Target, bacterial glycerol-3-phosphate cytidylyltransferase: MKKILTFGVYDYFHIGHLRLFKQCKQYADYLIVAVQDGAYIRKYKPDARIMYSTSERIEILNSIREVDKVVVYQMVSVEELEKIDFDILALGEDHRGGRFDLVEQWCQTHGKDVVRLKRTPGICSSEIKKELSKMD

Starting design, an 86-residue minibinder: DKERKRLVKEFSKVYNKAIKRLESIKKKYADNPKLLKAVEYFMLFARIYMKNVETDDPADEIKKAIKTLERQFKMFLKAHGFSVNQ

The predicted pose of the binder on its target:
């Protein structure tokens, strides 16, 4: 059984997130979704506006048909990847440079495949939250 | 900050030790293309790590990076039959 792993905040879940998960399921039978810890986000991005707590985001994700397992991570890293039993790492096309280059290189030397996922144009949580804040 | 700069310097020492040993291995085993390719991949991994540590990583992540590079290098050495020393 092949296991695919993808990382994200997954705040204010939307159709774009679901389409990414459906793409993952084209590569593997088992989808692990790593959701970013809210406390870590607030520590390193104090201006970030996260609508749902970590537990609420986990609850939503566990209700999605395509998601087989949810785990929590702090930052994309070799340490986080080492904790998870997976075969395929799914990155967005925009997940390049920095820490993403590092984990991609690690995967290549540890028998893991890396695949790239297409994002839905014009859909992101930050834009949705911005539009909602204007409605006051 | 002062703590971050200290940790970057500490990481650099671990990085330089690993690179130095890997260069020695490349020289000594120049007739083993499979090993040379593995060494080059690890050197690339370490260089990406060094770049991230220098530019953006916060202190807490640099602390983790130091331990991780040490562990990954030891695992690499063991996997290829080299002494991990110290």
């Amino acid at each position: 059984m092949k296991k695919i792993l993808t990382f994200g905040v997954y705040d204010y879940f939307h159709i774009g997130h679901l389409r990414l998960f459906k793409q993952c399921k084209q590569y593997a039978d088992y989808l692990i979704v790593a959701v970013q810890d809210g406390a870590y986000i607030r520590k390193y991005k104090p201006d970030a506006r996260i609508m749902y707590s970590t537990s609420e985001r986990i609850e939503i994700l566990n209700s999605i048909r395509e998601v087989d397992k949810v785990v929590v991570y702090q930052m994309v890293s070799v340490e986080e990847l080492e904790k998870i039993d997976f075969d395929i790492l799914a990155l967005g096309e925009d997940h390049r440079g920095g820490r993403f280059d590092l984990v991609e290189q690690w995967c290549q030397t540890h028998g893991k495949d890396v695949v790239r996922l297409k994002r839905t144009p014009g859909i992101c949580s930050s834009e949705i939250k911005k539009e909602l804040s204007k409605m006051d | 900050d002062k703590e971050r700069k200290r940790l970057v310097k500490e990481f650099s020492k671990v990085y330089n030790k690993a690179i130095k040993r890997l260069e020695s291995i490349k020289k000594k085993y120049a007739d083993n293309p499979k090993l040379l390719k593995a060494v080059e991949y690890f050197m690339l991994f370490a260089r990406i790590y060094m770049k991230n540590v220098e530019t953006d990583d916060p202190a807490d992540e640099i602390k983790k990076a130091i331990k991780t590079l040490e562990r990954q290098f030891k695992m690499f050495l063991k996997a290829h039959g080299f002494s991990v020393n110290q």

The site combines a largely nonpolar patch, formed by target Val78, Leu102 and Trp106, with polar and charged surroundings. Binder helix 2 covers this patch and reaches target Gly98, Asp101, Gln105 and Thr109. The following loop and helix 3 meet target residues including Tyr40, Lys43, Tyr44, Met75, Glu79, Glu82 and Arg99. All structures and binding effects described here are computed, and would have to be confirmed by experiment.

## Round 1: I48Y

I48Y replaces a helix 2 isoleucine that rests against target Asp101, Leu102 and Gln105. With this substitution, the predicted association deteriorates sharply relative to the starting design, which remains the current lead. The variant cannot be placed reliably on the target. A tyrosine ring may be too bulky for the space that isoleucine fills.

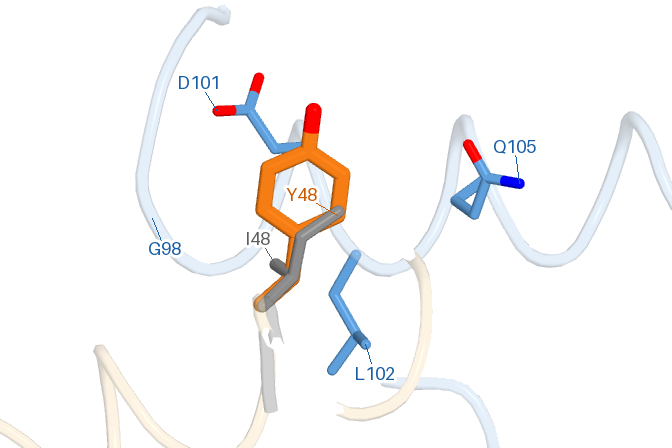
I48Y laid onto the lead's pose, with the old side chain in gray, the new one in orange, and target Asp101, Leu102 and Gln105 in blue. Only one of the repeated predictions is pictured each time, with dashes for its possible hydrogen bonds; the description keeps to bonds found in a majority of the models.

## Round 2: N52Y

N52Y changes a helix 2 asparagine that touches target Gly98 and hydrogen bonds to its backbone. Relative to the current lead, modelled binding deteriorates. No dependable bound arrangement emerges, but a large, rigid ring plausibly fits poorly so close to the target backbone.

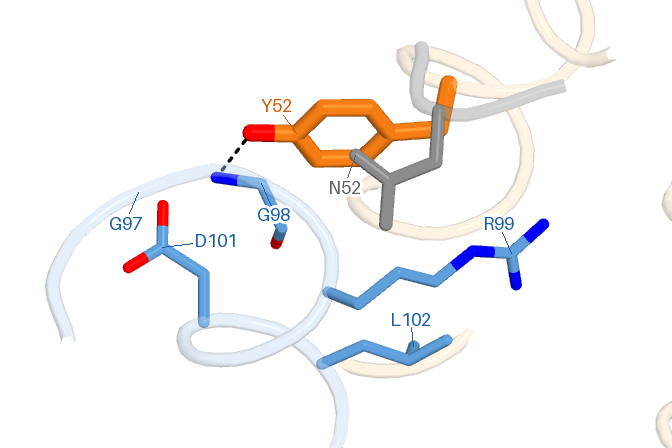
N52Y beside target Gly98, Arg99 and Leu102.

## Round 3: L44K+K64M

Binder Leu44 in helix 2 lies against target Gln105, while Lys64 in helix 3 hydrogen bonds to target Gln74 and touches Glu79. By the model's reckoning, the L44K+K64M variant is a weaker binder than the current lead. Its contacts are uncertain. Methionine gives up a hydrogen bond donor and a positive charge near a glutamate, although neither substitution can be blamed individually.

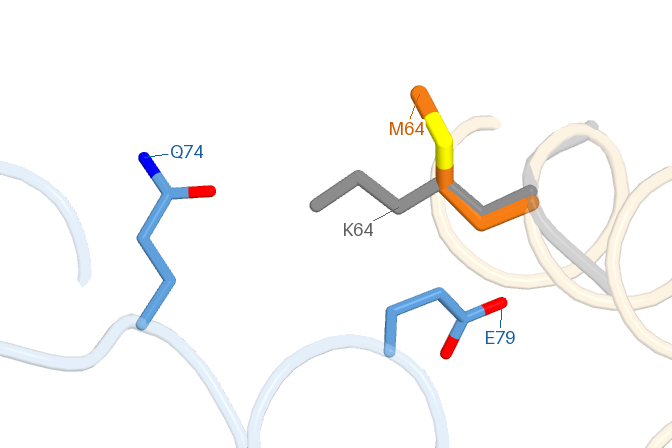
K64M laid onto the lead's pose, near target Gln74 and Glu79.

## Round 4: L44F+Y49S

L44F+Y49S alters two helix 2 residues, the leucine against target Gln105 and the tyrosine against target Leu102. Predicted affinity stands far below that of the current lead, and the binding geometry is unresolved. Phenylalanine may crowd its neighbour, serine may leave the nonpolar patch partly uncovered, or both.

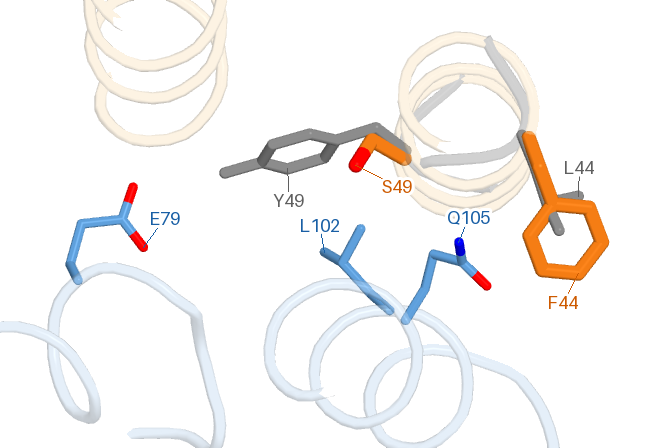
L44F+Y49S superimposed on the lead's pose, with target Glu79, Leu102 and Gln105.

## Round 5: E61K

E61K reverses the charge of a helix 3 glutamate that hydrogen bonds to target Tyr40 and contacts Met75. The computed verdict is greatly reduced binding. No trustworthy placement is found. Lysine cannot accept a hydrogen bond from the tyrosine hydroxyl as glutamate can, which may contribute to the loss.

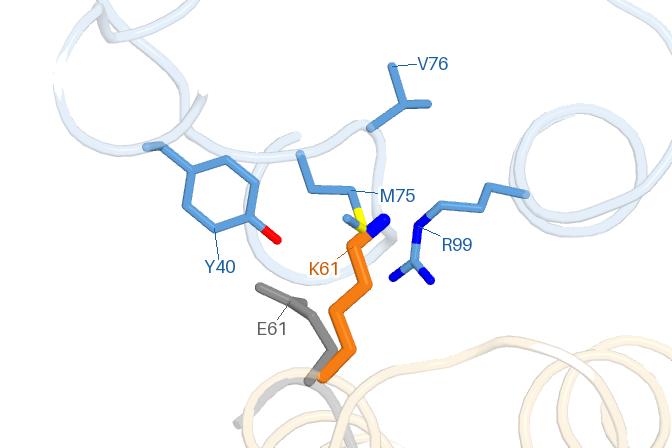
E61K laid onto the lead's pose, near target Tyr40, Met75 and Arg99.

## Round 6: A65K+R71A

In helix 3, Ala65 has no consistent target contact, whereas Arg71 forms a salt bridge with target Glu82. The A65K+R71A variant is predicted to bind much more weakly than the current lead, and its position on the target is uncertain. Removal of the salt bridge is a plausible cause, but the added lysine could also interfere.

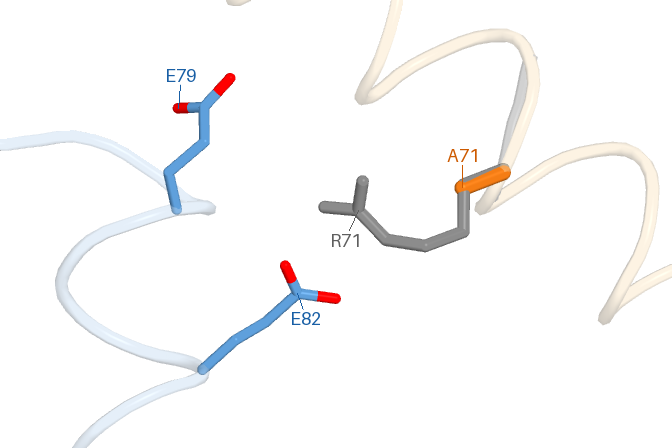
R71A superimposed on the lead's pose, with target Glu79 and Glu82.

## Round 7: N52L

N52L removes the helix 2 amide that hydrogen bonds to the backbone of target Gly98. With this substitution, the predicted association improves greatly, and the variant becomes the current lead.

Leu52 lies against target Gly98, Arg99 and Leu102. Elsewhere, binder Phe45 gains contact with target Gln105, and binder Gln72 with target Val78. Leucine probably extends the nonpolar face of helix 2 enough to outweigh the lost hydrogen bond. Since tyrosine fares worse here, shape appears to matter more than added size.

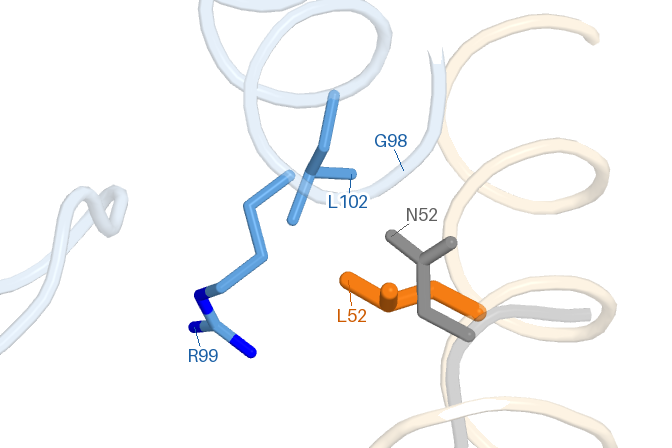
N52L beside target Gly98, Arg99 and Leu102.

## Round 8: D57Y

D57Y replaces the loop aspartate that forms a salt bridge with target Arg99. Relative to the current lead, modelled binding improves, and D57Y is carried forward with N52L.

Tyr57 rests on target Met75, while binder Asp56 takes over the salt bridge to Arg99. Binder Tyr49 gains a hydrogen bond to target Glu79, and binder Tyr41 trades contact with target Thr109 for a hydrogen bond to Gln108. The benefit may come from adding nonpolar surface to the loop while a neighbouring aspartate still offers negative charge.

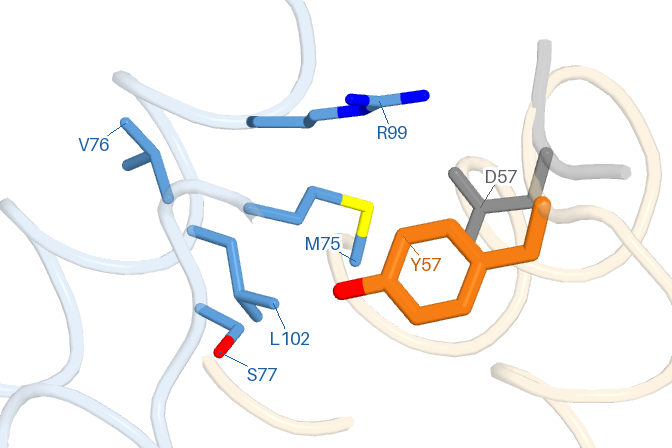
D57Y among target Met75, Ser77, Arg99 and Leu102.

## Round 9: I48V+R71H

I48V+R71H shortens both the isoleucine against target Asp101, Leu102 and Gln105 and the arginine paired with target Glu82. Computed affinity stands far below that of the current lead, with no reliable bound structure. Valine may underfill its space, and the mostly neutral histidine is unlikely to keep the salt bridge, but these effects cannot be separated.

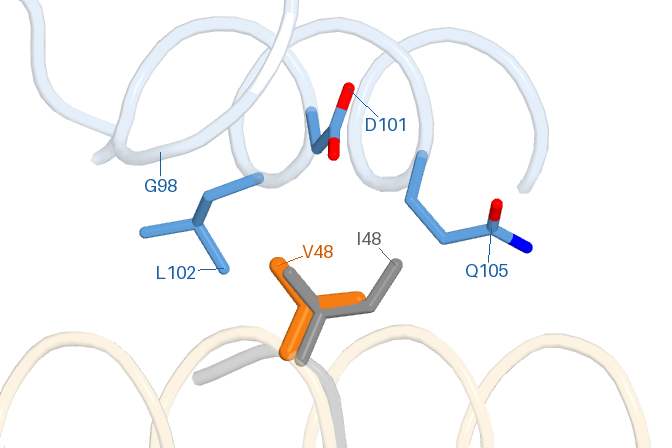
I48V beside target Asp101, Leu102 and Gln105.

## Round 10: L44Y

L44Y puts an aromatic ring in place of the helix 2 leucine touching target Gln105. The predicted verdict is greatly reduced binding. The new tyrosine still touches Gln105, but binder Tyr41 loses its hydrogen bonds to target Gln105 and Gln108 and contacts Thr109 instead. Binder Lys64 regains its bond to target Gln74. The ring may disturb the seating of the adjacent helical turn.

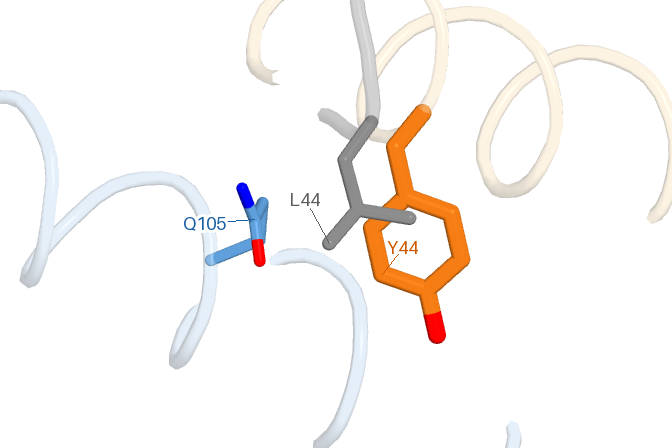
L44Y beside target Gln105.

## Round 11: Y41W

Binder Tyr41 in helix 2 hydrogen bonds through its backbone to target Gln105, and also touches and bonds to Gln108. By the model's reckoning, the Y41W variant is a much weaker binder than the current lead.

Trp41 keeps the backbone bond and lies against target Gln108 and Thr109, without the Gln108 hydrogen bond. Binder Tyr57 gains contact with target Arg99, while binder Lys64 leaves target Glu79. The large indole may suit this polar end of the site poorly, though the contacts do not explain so large a loss.

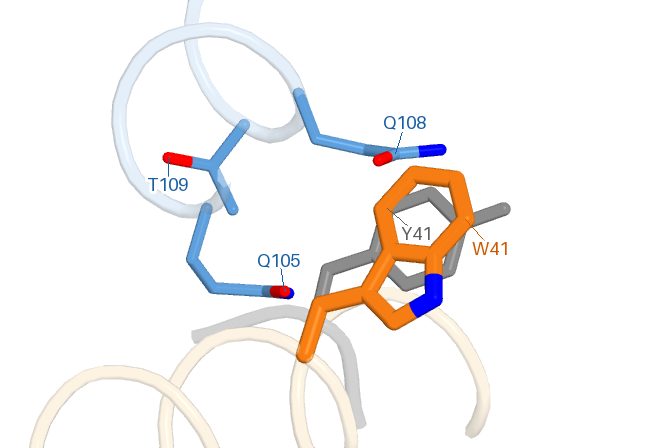
Y41W with target Gln105, Gln108 and Thr109.

## Round 12: Y41H+I48Y

Y41H+I48Y changes the tyrosine bonded to target Gln105 and Gln108, together with the isoleucine against target Asp101, Leu102 and Gln105. This variant is expected to bind far more weakly than the current lead.

His41 only grazes target Gln108 and Thr109 and makes neither hydrogen bond. Tyr48 keeps the isoleucine's partners, and binder Tyr57 gains contact with target Arg99. Either substitution could be responsible, with I48Y already unfavorable alone in round 1.

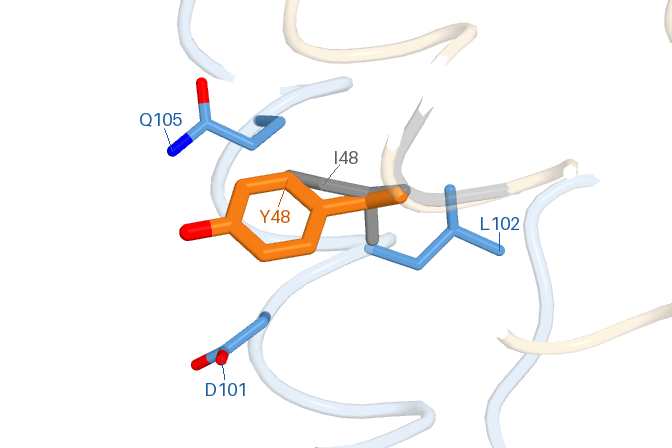
I48Y with target Asp101, Leu102 and Gln105.

## Round 13: D60E

D60E lengthens the helix 3 aspartate that forms a salt bridge with target Lys43. With this substitution, the predicted association seems to hold, and the current lead is retained. Glu60 keeps the salt bridge and adds a hydrogen bond to target Tyr44. Either acid appears adequate, perhaps because the extra bond merely replaces one with water.

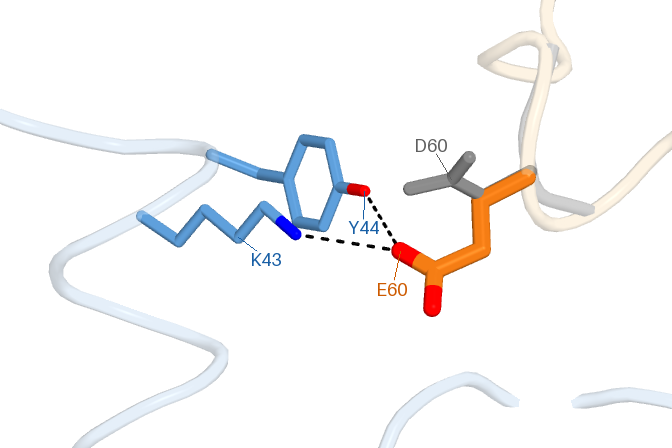
D60E beside target Lys43 and Tyr44.

## Round 14: A65N

A65N replaces a helix 3 alanine that just brushes target Glu79. Relative to the current lead, modelled binding is essentially unchanged, and the substitution is not kept. Asn65 is similarly peripheral. Binder Tyr49, Asp56 and Tyr57 lose their respective interactions with target Glu79, Arg99 and Met75. The level outcome is unexplained by these losses, and cautions against giving those contacts much weight.

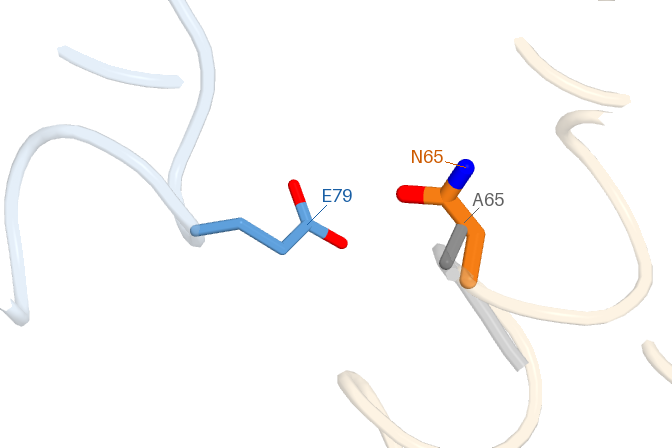
A65N near target Glu79.

## Round 15: Q72L

Binder Gln72 in helix 3 touches target Val78 and Trp106 and hydrogen bonds to Glu82, Trp106 and His110. Predicted affinity after Q72L stands far below that of the current lead.

Leu72 makes only glancing contact with these residues, and binder Tyr41 loses its bonds to target Gln105 and Gln108 while gaining contact with Thr109. The glutamine amide can both donate and accept hydrogen bonds, so it probably anchors a polar network that leucine cannot join.

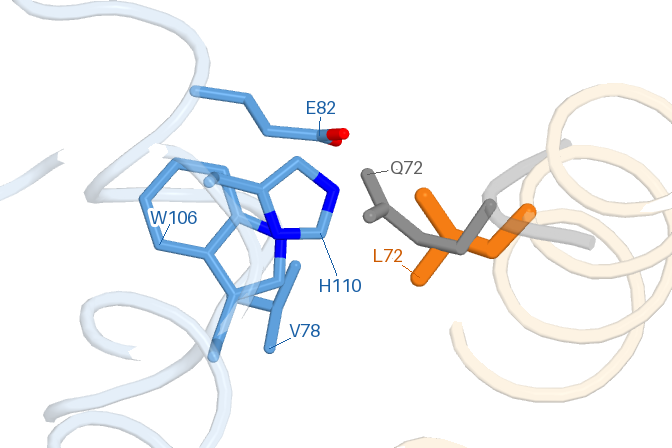
Q72L among target Val78, Glu82, Trp106 and His110.

## Round 16: K28E

K28E reverses the charge of a helix 1 lysine with no lasting target contact. The computed verdict is about the same binding, and the current lead stays. Glu28 also remains clear of the target, which likely explains the indifference.

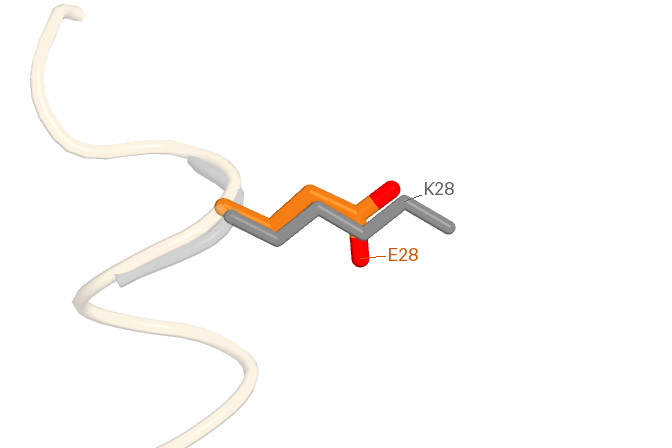
K28E, with no target residue close enough to be drawn.

## Round 17: Y41R

Y41R places a flexible, charged side chain where tyrosine bonds to target Gln105 and Gln108. This variant is predicted to bind about as strongly as the current lead, and is not adopted. Arg41 keeps only the backbone hydrogen bond to Gln105, suggesting that both the ring and the Gln108 contact are dispensable.

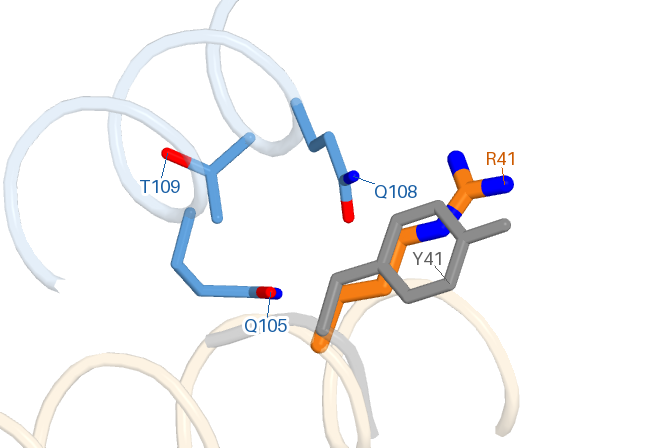
Y41R with target Gln105, Gln108 and Thr109.

## Round 18: Y41S+L44K

Y41S+L44K changes adjacent turns of helix 2, where tyrosine bonds to target Gln105 and Gln108 and leucine touches Gln105. By the model's reckoning, the variant is a stronger binder than the current lead, which it replaces.

Ser41 retains the backbone bond to Gln105 and adds hydrogen bonds to target Gln105 and Thr109. Lys44 maintains contact with Gln105, although binder Phe45 loses its own. A small hydroxyl and a flexible chain may suit this polar stretch better than the residues they replace. Neither substitution is tested alone, so the gain belongs to the pair.

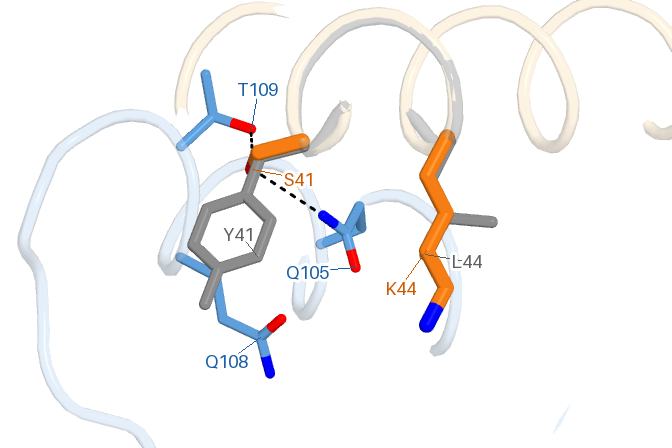
Y41S+L44K with target Gln105, Gln108 and Thr109.

## Final design and site preferences

The best design overall carries Y41S+L44K+N52L+D57Y. It is predicted to bind far better than the starting design, and its interface is modelled with confidence.

Final sequence: DKERKRLVKEFSKVYNKAIKRLESIKKKYADNPKLLKAVESFMKFARIYMKLVETDYPADEIKKAIKTLERQFKMFLKAHGFSVNQ

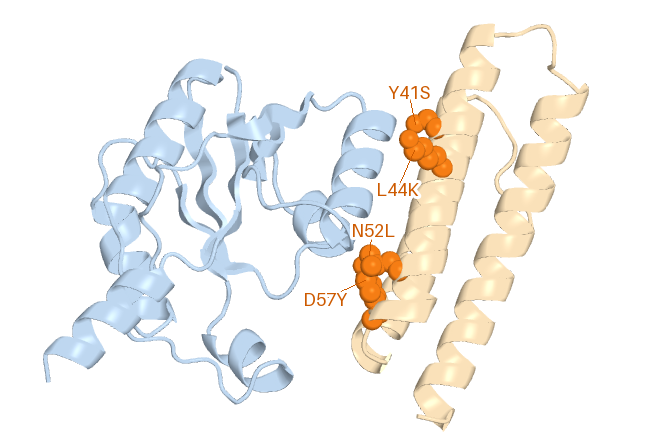
The final complex, with the target in pale blue, the binder in pale orange, and side chains that differ from the start as orange spheres.

The predictions favor a closely fitted nonpolar face on binder helix 2. Phe45, which is never varied, covers target Val78, Leu102 and Trp106, while Ile48, Tyr49 and Leu52 gather around Leu102. Positions 48 and 52 do best with branched aliphatic side chains, and tyrosine is disfavored at both. In the loop, tyrosine is preferred to aspartate at position 57.

Around this core, the predictions favor matched polar groups. Binder Gln72 supplies an amide to target Glu82, Trp106 and His110, and binder Glu61 a hydrogen bond acceptor to target Tyr40. Either acid serves at position 60, opposite target Lys43. Binder Arg71 appears worth keeping opposite target Glu82, although it is replaced only in paired substitutions. Near target Gln105 and Thr109, the preferred combination is Ser41 with Lys44. The other changes to avoid are tryptophan at binder position 41, aromatic bulk at 44, charge reversal at 61 and a nonpolar replacement at 72.